The starting design is a 126-residue nanobody that sits on a largely helical patch of its target, a DUF86 domain-containing protein. Its CDR3 loop makes most of the contact, with support from CDR1 and CDR2.

Target sequence: MTRDAAVLLDDILESIEKIEEYARGANERDFKSDGLMQDAILRRLELIGEAVKSIPEKTRSENPRVPWREIAGLRDVLIHAYFGVEPERVWKVVKRDLPALKREATRLRDSLKKR

Starting binder: EVQLVESGGGLVQPGGSLRLSCAASGRTFSINSMAWYRQAPGKGRELVAGIRISGITNYADSVKGRFTISRDNAKNTLYLQMNSLRPEDTAVYYCAAGEFIAGSLDGFPIEDMDYWGQGTLVTVSS

This is the structural model for those sequences.
């Protein structure tokens, strides 16, 4: 069943906020040595990718600035059968990509709710 | 890791054309964006054109309508078709690739590019 795009964006934002909470106060060394933190963050990144895949194609085509394909492929890049899980890369996604993703998801969610 | 190798630079007269190529190898499935930058003598490196994995492109104002960026995913090759070349296009042209989403969102900022080629010289002179 296709869910409303605004609801899916709320789910994406919730997962981003949980990742921020899990990573609060940690540095890369802390992350690399903490298997529980790694698993929790990876699970939230997976939920984000799945939510993006559920967003209707009409919404995605109307908002081409949002990097839909890149977000949907995020899990596959981080958990690749050939290379395995790469904690350094996961941490870089959290620190480099998540802020930009949060901004874009917030803009779109707010735009959709202004009707 | 990703390796980038440029080719196609050379000497050309004003009004001429060149096509630059950049062959990517290695961990290419992880690339989210690719771009061409250039560096003229005495200047900083500046964006010429960028392309996201989705196909969305961005061009510097100075090259719009004259240059076309494209990517052949089957060959893992980035192209820059440069038409109506001017002396101010003289520069070393660099191929760059970014693995992260941020590298494509804010107009292909140079600090977000993770991999760089060695550069190929383009000289536009009569």
């Amino acid at each position: 069943m296709t869910r409303d795009a605004a609801v899916l964006l709320d789910d994406i934002l919730e997962s981003i906020e949980k990742i921020e909470e899990y990573a609060r106060g940690a540095n890369e060394r802390d992350f690399k040595s903490d298997g529980l933190m790694q698993d929790a963050i990876l699970r939230r990144l997976e939920l984000i990718g799945e939510a993006v895949k559920s967003i209707p194609e009409k919404t995605r085509s109307e908002n081409p600035r949002v990097p839909w394909r890149e977000i949907a492929g995020l899990r596959d890049v981080l958990i690749h059968a050939y290379f395995g899980v790469e904690p350094e890369r996961v941490w870089k996604v959290v620190k480099r990509d998540l802020p930009a993703l949060k901004r874009e998801a917030t803009r779109l969610r707010d735009s959709l709710k202004k009707r | 890791e990703v390796q980038l190798v440029e080719s196609g630079g050379g000497l050309v007269q004003p009004g001429g054309s060149l096509r630059l190529s950049c062959a990517a190898s290695g961990r290419t499935f992880s690339i989210n964006s690719m771009a061409w930058y250039r560096q003229a003598p005495g200047k900083g490196r500046e964006l010429v054109a960028g392309i996201r994995i989705s196909g969305i492109t961005n061009y510097a104002d100075s090259v719009k309508g004259r240059f076309t960026i494209s990517r052949d995913n089957a060959k893992n090759t980035l192209y820059l078709q440069m038409n109506s070349l001017r002396p101010e296009d003289t520069a070393v042209y660099y191929c760059a690739a970014g693995e992260f989403i941020a590298g494509s969102l804010d107009g292909f900022p140079i600090e977000d590019m993770d991999y760089w080629g060695q550069g190929t010289l383009v000289t536009v002179s009569s």

Residues are numbered sequentially along each chain, not by an antibody scheme. Binder Phe100 and Ile101 rest against the target's helices, and the backbone of Ile101 and Ala102 hydrogen-bonds to target Asp97. Salt bridges join binder Arg27 to target Glu86, binder Glu99 to target Arg89, and binder Asp112 and Asp114 to target Arg96. All structures and binding effects here are computed and would need experimental confirmation. Each mutant is built on the running best and carried forward only if predicted to improve on it.

## Phe100 to methionine

Binder Phe100 lies against target Arg89, Lys92, Val93, Arg96 and Asp97. If we introduce p.Phe100Met, the prediction is looser binding. No reliable pose emerges; perhaps methionine alone cannot replace the ring's broad surface.

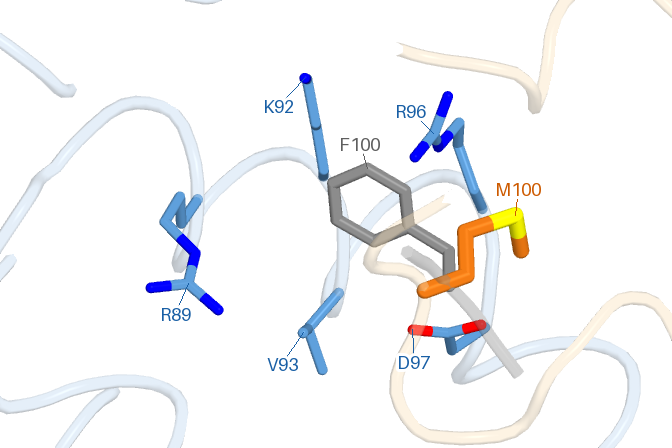
The p.Phe100Met site, with the old side chain gray, the new one orange, and target Arg89, Val93 and Arg96 among the blue residues. Only one of the repeated predictions is pictured each time, with dashes for its possible hydrogen bonds; only those that persist from model to model count as bonds in the text.

## Ile101 to lysine

Binder Ile101 touches target Pro67, Glu70, Ile71 and Asp97. Carrying p.Ile101Lys, the binder is predicted to be far weaker than the running best. Its placement becomes uncertain. Despite the nearby acids, this partly nonpolar site probably resists burying a charge.

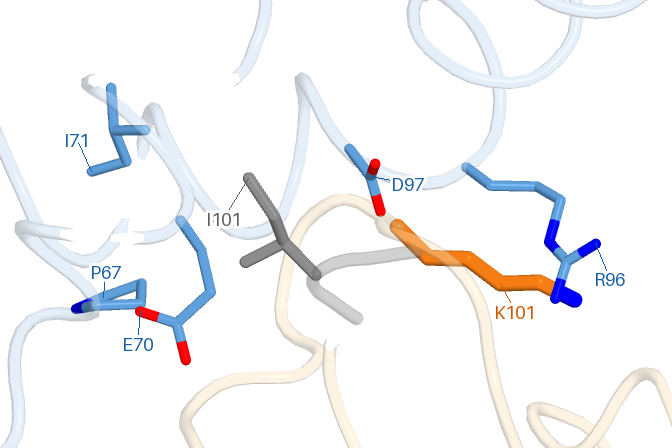
The p.Ile101Lys mutant overlaid on the earlier pose, near target Pro67, Glu70 and Asp97.

## Methionines at 100 and 102

Binder Phe100 covers the target helix from Arg89 to Asp97, while binder Ala102 offers only a backbone hydrogen bond. If p.Phe100Met/p.Ala102Met is engineered in, the target is expected to find the binder a tighter partner, and this becomes the running best.

Met100 touches only target Arg96, but Met102 keeps the backbone bond and nestles among target Pro67, Ile71, Asp97, Ala100 and Leu101. Binder Glu99 switches its salt bridge to target Lys92. Since p.Phe100Met alone is unfavorable, the gain likely comes from Met102 filling a hydrophobic pocket beyond alanine's reach.

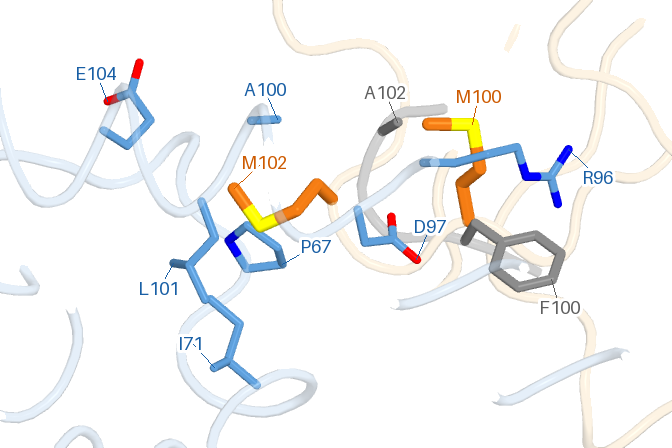
The p.Phe100Met/p.Ala102Met sites with target Pro67, Ile71, Arg96 and Leu101.

## Met102 to phenylalanine

Binder Met102 occupies that pocket. If we introduce p.Met102Phe, modelled binding is much looser. The ring retains most contacts but trades target Ala100 for Glu70, and binder Arg52 and Leu105 lose contacts with target Arg65. A rigid ring probably fits less well than a flexible chain.

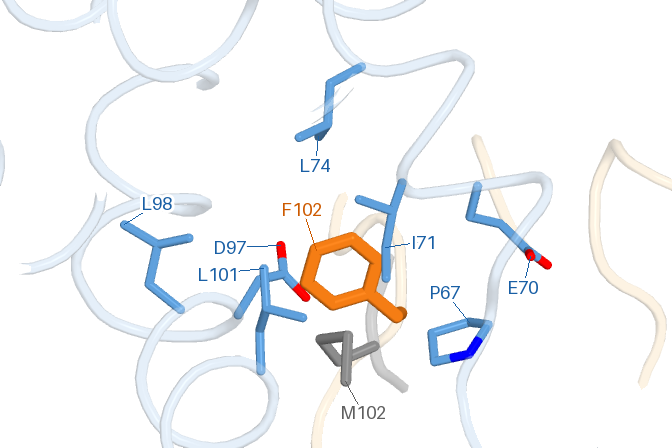
The p.Met102Phe site with target Pro67, Glu70, Ile71 and Leu101.

## Positions 54 and 99

Binder Ser54 grazes target Glu70, and binder Glu99 pairs with target Lys92. Carrying p.Ser54Arg/p.Glu99Gln, the binder is predicted to be weaker. In a shifted pose, Arg54 bridges to target Asp76, and Gln99 bonds to the backbone of target Gly84 and Glu86. These gains may not repay the lost salt bridges to target Lys92 and Glu86, though the mutations' shares are unresolved.

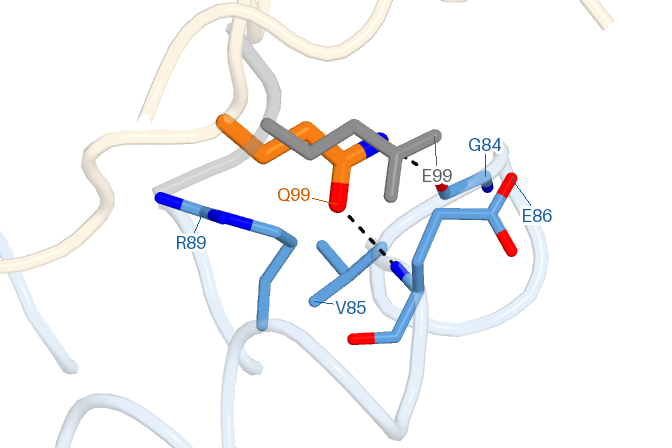
The p.Glu99Gln site near target Gly84, Glu86 and Arg89, with the old binder overlaid on the new pose.

## Positions 58 and 102

Binder Asn58 has no lasting target contact, whereas Met102 fills the pocket. With p.Asn58Lys/p.Met102Gly engineered in, the target is expected to find the binder a far looser partner. No dependable pose results. Emptying the pocket is a plausible cause, although Lys58 is not tested alone.

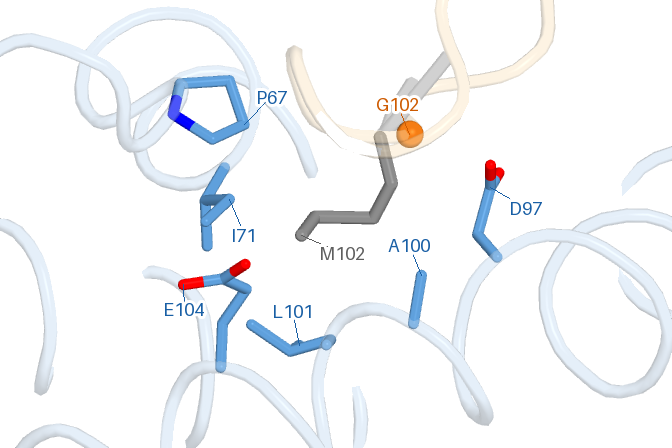
The p.Met102Gly site with target Pro67, Ile71, Ala100 and Leu101.

## Positions 29 and 101

Binder Phe29 brushes target Arg89, and binder Ile101 meets target Pro67, Glu70 and Leu74. If we introduce p.Phe29Leu/p.Ile101Arg, computed binding is much looser. The binder finds no clear seat, echoing the lysine mutant and suggesting that charge at 101 is poorly tolerated, though Leu29 may contribute.

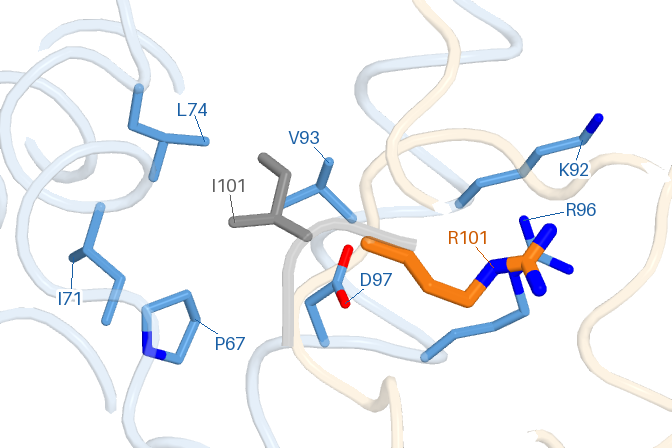
The p.Ile101Arg site overlaid on the earlier pose, near target Ile71, Leu74 and Asp97.

## Leu105 to phenylalanine

Binder Leu105 leans on target Arg65 and Glu104. Carrying p.Leu105Phe, the binder is predicted to be about as strong as the running best, so leucine stays. The ring adds target Val66 and Pro67, while binder Arg52 loses its hydrogen bond to target Arg65. Gains and losses may cancel.

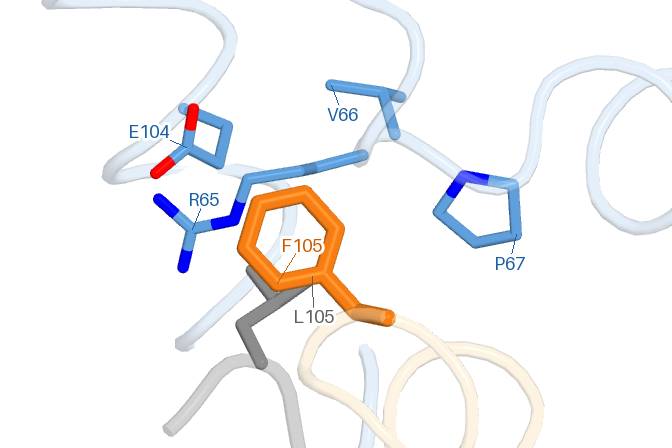
The p.Leu105Phe site with target Arg65, Val66, Pro67 and Glu104.

## Positions 99 and 102

Binder Glu99 holds target Lys92, and binder Met102 lies in the pocket. If p.Glu99Ile/p.Met102Glu is engineered in, the target is expected to find a much looser partner. No trustworthy pose remains. Removing a salt bridge and forcing a carboxylate into nonpolar surroundings beside target Asp97 could both be costly.

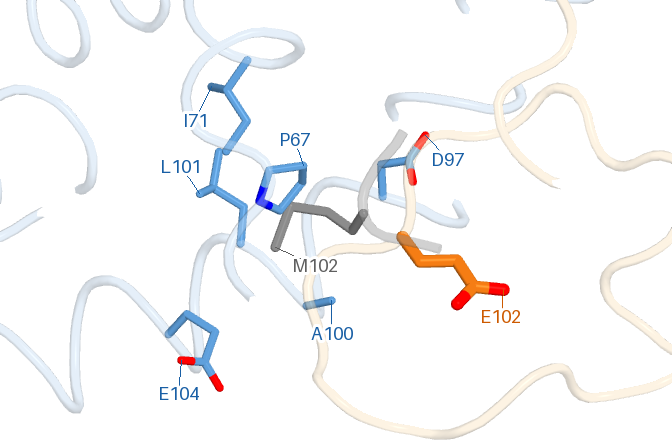
The p.Met102Glu site overlaid on the earlier pose, near target Ile71, Asp97 and Leu101.

## Leu105 to lysine

Binder Leu105 touches target Arg65 and Glu104, with a backbone hydrogen bond to the former. If we introduce p.Leu105Lys, predicted binding loosens. Lysine makes no persistent contact, even with the glutamate. It probably prefers solvent, whereas leucine and phenylalanine settle against the carbon stretches of these charged side chains.

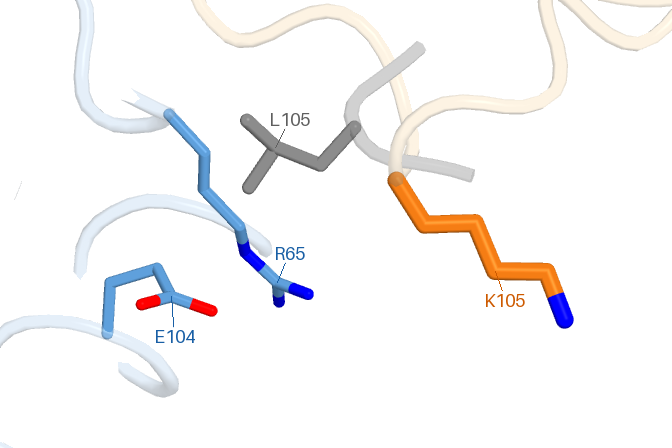
The p.Leu105Lys site with target Arg65 and Glu104.

## Glu99 to isoleucine

Binder Glu99 forms an ion pair with target Lys92. Carrying p.Glu99Ile alone, the binder is computed to be weaker. Ile99 reaches target Val77 and Arg89, but the pose moves and binder Arg27 loses its bridge to target Glu86. The Gln99 mutant also shifts, suggesting that the acid helps orient the binder.

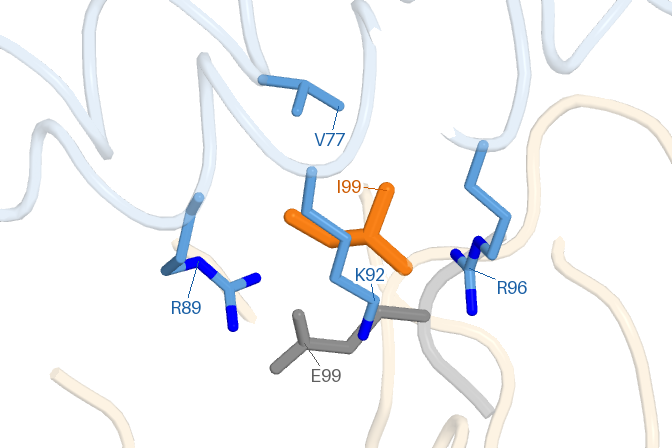
The p.Glu99Ile site with target Val77, Arg89, Lys92 and Arg96.

## Ile101 to glutamate

Binder Ile101 rests on target Pro67, Glu70 and Leu74. With p.Ile101Glu engineered in, the target is predicted to find the binder a far looser partner. The pose is again unresolved. Repulsion from target Glu70 and Asp97 may contribute, but losses with both signs of charge point to the cost of shedding water.

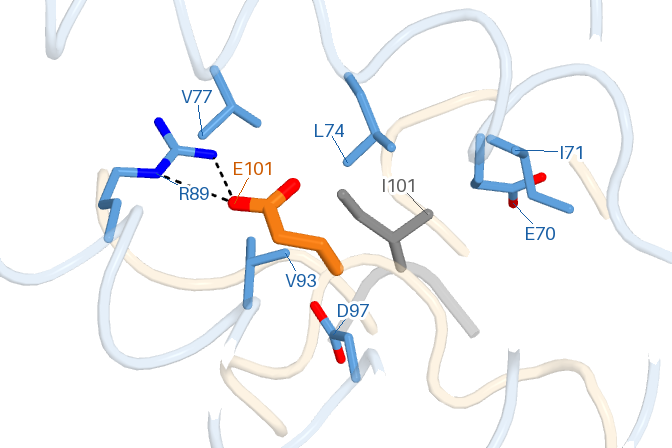
The p.Ile101Glu site with target Glu70, Ile71, Leu74 and Asp97.

## Positions 100 and 101

Binder Met100 touches target Arg96, while binder Ile101 covers target Pro67, Glu70 and Leu74. If we introduce p.Met100Pro/p.Ile101Tyr, modelled binding is much looser. Pro100 retains its predecessor's contact and Tyr101 reaches target Val77, but the binder shifts and its Met102 leaves target Ala100. Proline's constraint, tyrosine's bulk or both may distort the loop.

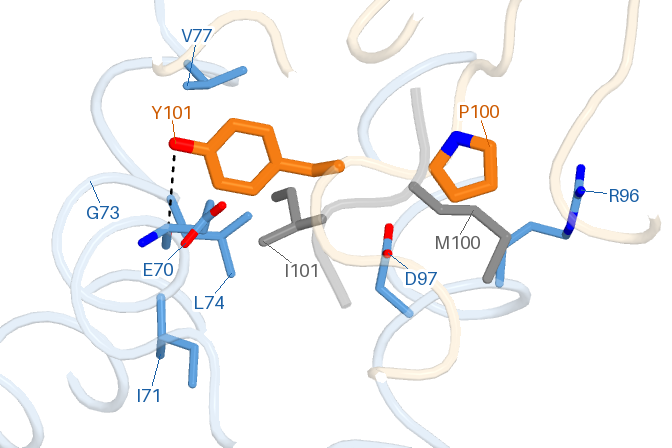
The p.Met100Pro/p.Ile101Tyr sites with target Glu70, Leu74, Val77 and Arg96.

## Ile53 to valine

In CDR2, binder Ile53 lies against target Glu70. Carrying p.Ile53Val, the binder is expected to be weaker than the running best. Valine keeps that contact with one carbon fewer, and binder Leu105 stops packing against target Arg65. These small changes offer no clear explanation.

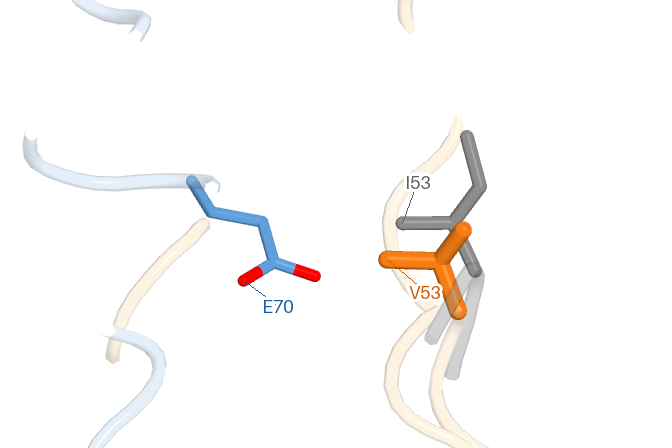
The p.Ile53Val site with target Glu70.

## Ile110 to glutamate

In CDR3, binder Ile110 has no stable target contact. If p.Ile110Glu is engineered in, the target is predicted to find a tighter partner, and the mutation is carried forward. Glu110 has no stable contact either, so contacts cannot explain the gain. An effect on loop shape or long-range electrostatics is possible.

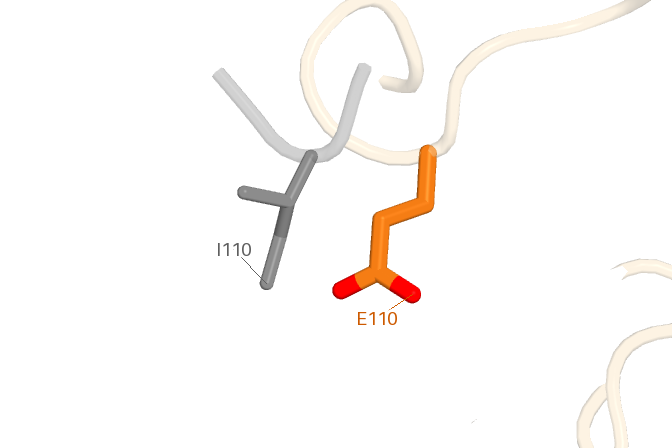
The p.Ile110Glu site, with no target residue close enough to draw.

## Ser104 to tryptophan

Binder Ser104 does not consistently touch the target. If we introduce p.Ser104Trp, computed binding is looser. Tryptophan meets target Pro67, but a salt bridge that the running best makes between binder Asp106 and target Arg65 disappears. The added bulk may unsettle this part of the loop.

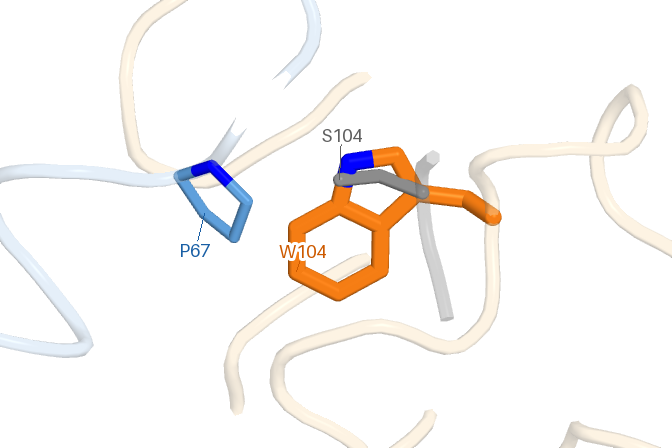
The p.Ser104Trp site with target Pro67.

## Positions 29 and 104

Binder Phe29 now rests on target His80, and binder Ser104 remains free. Carrying p.Phe29Ser/p.Ser104Leu, the binder is predicted to be weaker. Ser29 only skims target Val77, while Leu104 touches target Pro67 and Glu70. Unwelcome bulk at binder position 104 would match the tryptophan result, but neither mutation is isolated.

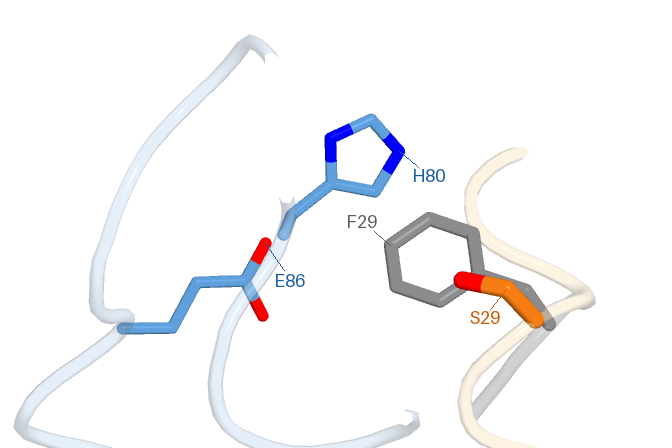
The p.Phe29Ser site with target His80 and Glu86.

## Positions 29 and 52

Binder Phe29 contacts target His80; binder Arg52 touches target Pro67 and bonds to the backbone of target Arg65. With p.Phe29Ala/p.Arg52Met engineered in, the target is expected to find a tighter partner, and both mutations are kept.

Ala29 hardly reaches target Arg89. Met52 lies against target Glu70, binder Ser54 gains hydrogen bonds to that glutamate, and binder Ile56 meets target Pro67. Better seating of CDR2 may outweigh lost contacts with target Arg65, though neither mutation can be credited alone.

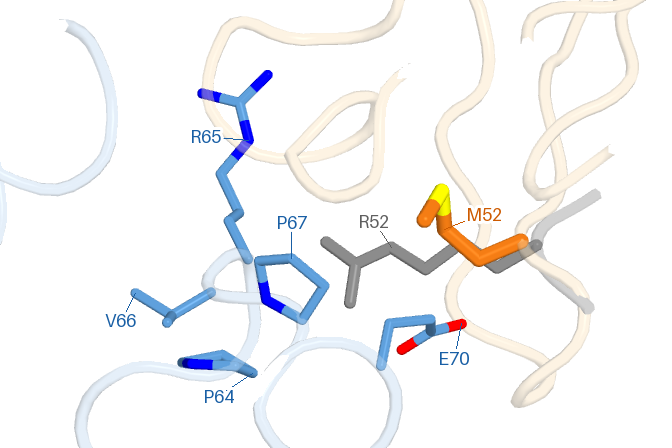
The p.Arg52Met site with target Arg65, Pro67 and Glu70.

## What the target favors

The best design carries p.Phe29Ala/p.Arg52Met/p.Phe100Met/p.Ala102Met/p.Ile110Glu. It is predicted to bind far better than the start, through a confidently modelled interface.

Final binder: EVQLVESGGGLVQPGGSLRLSCAASGRTASINSMAWYRQAPGKGRELVAGIMISGITNYADSVKGRFTISRDNAKNTLYLQMNSLRPEDTAVYYCAAGEMIMGSLDGFPEEDMDYWGQGTLVTVSS

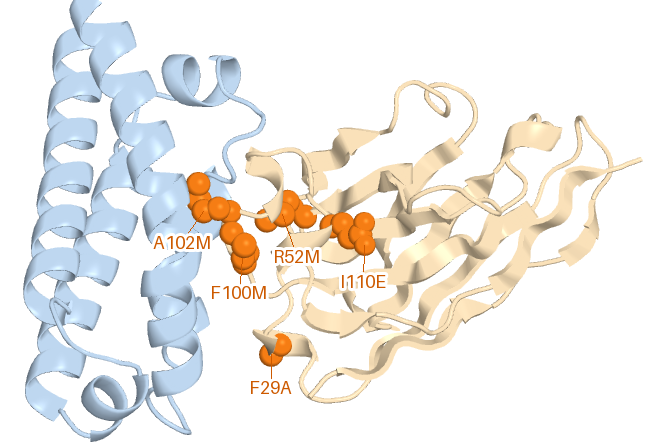
The final complex, with the target pale blue, the binder pale orange and the mutated side chains as orange spheres.

The predictions favor a nonpolar CDR3 core whose backbone bonds to target Asp97: isoleucine at binder position 101, and flexible methionine at 102 for the pocket lined by target Pro67, Ile71, Ala100 and Leu101. Binder Met100 is acceptable alongside Met102, and position 105 takes leucine or phenylalanine.

Around this core, the favored design pairs binder Arg27, Glu99, Asp106 and Asp114 with target Glu86, Lys92, Arg103 and Arg96, respectively. Binder Met52, favored together with Ala29, joins Ser54 against target Glu70. The binder's Ile53 is preferred to valine, and its Glu110 helps without steady contact.

On the binder, the predictions argue against charge at 101, phenylalanine at 102, lysine at 105, tryptophan at 104 and losing the acid at 99. Paired mutations also cast doubt on glycine or glutamate at 102, leucine at 104, and proline at 100 with tyrosine at 101.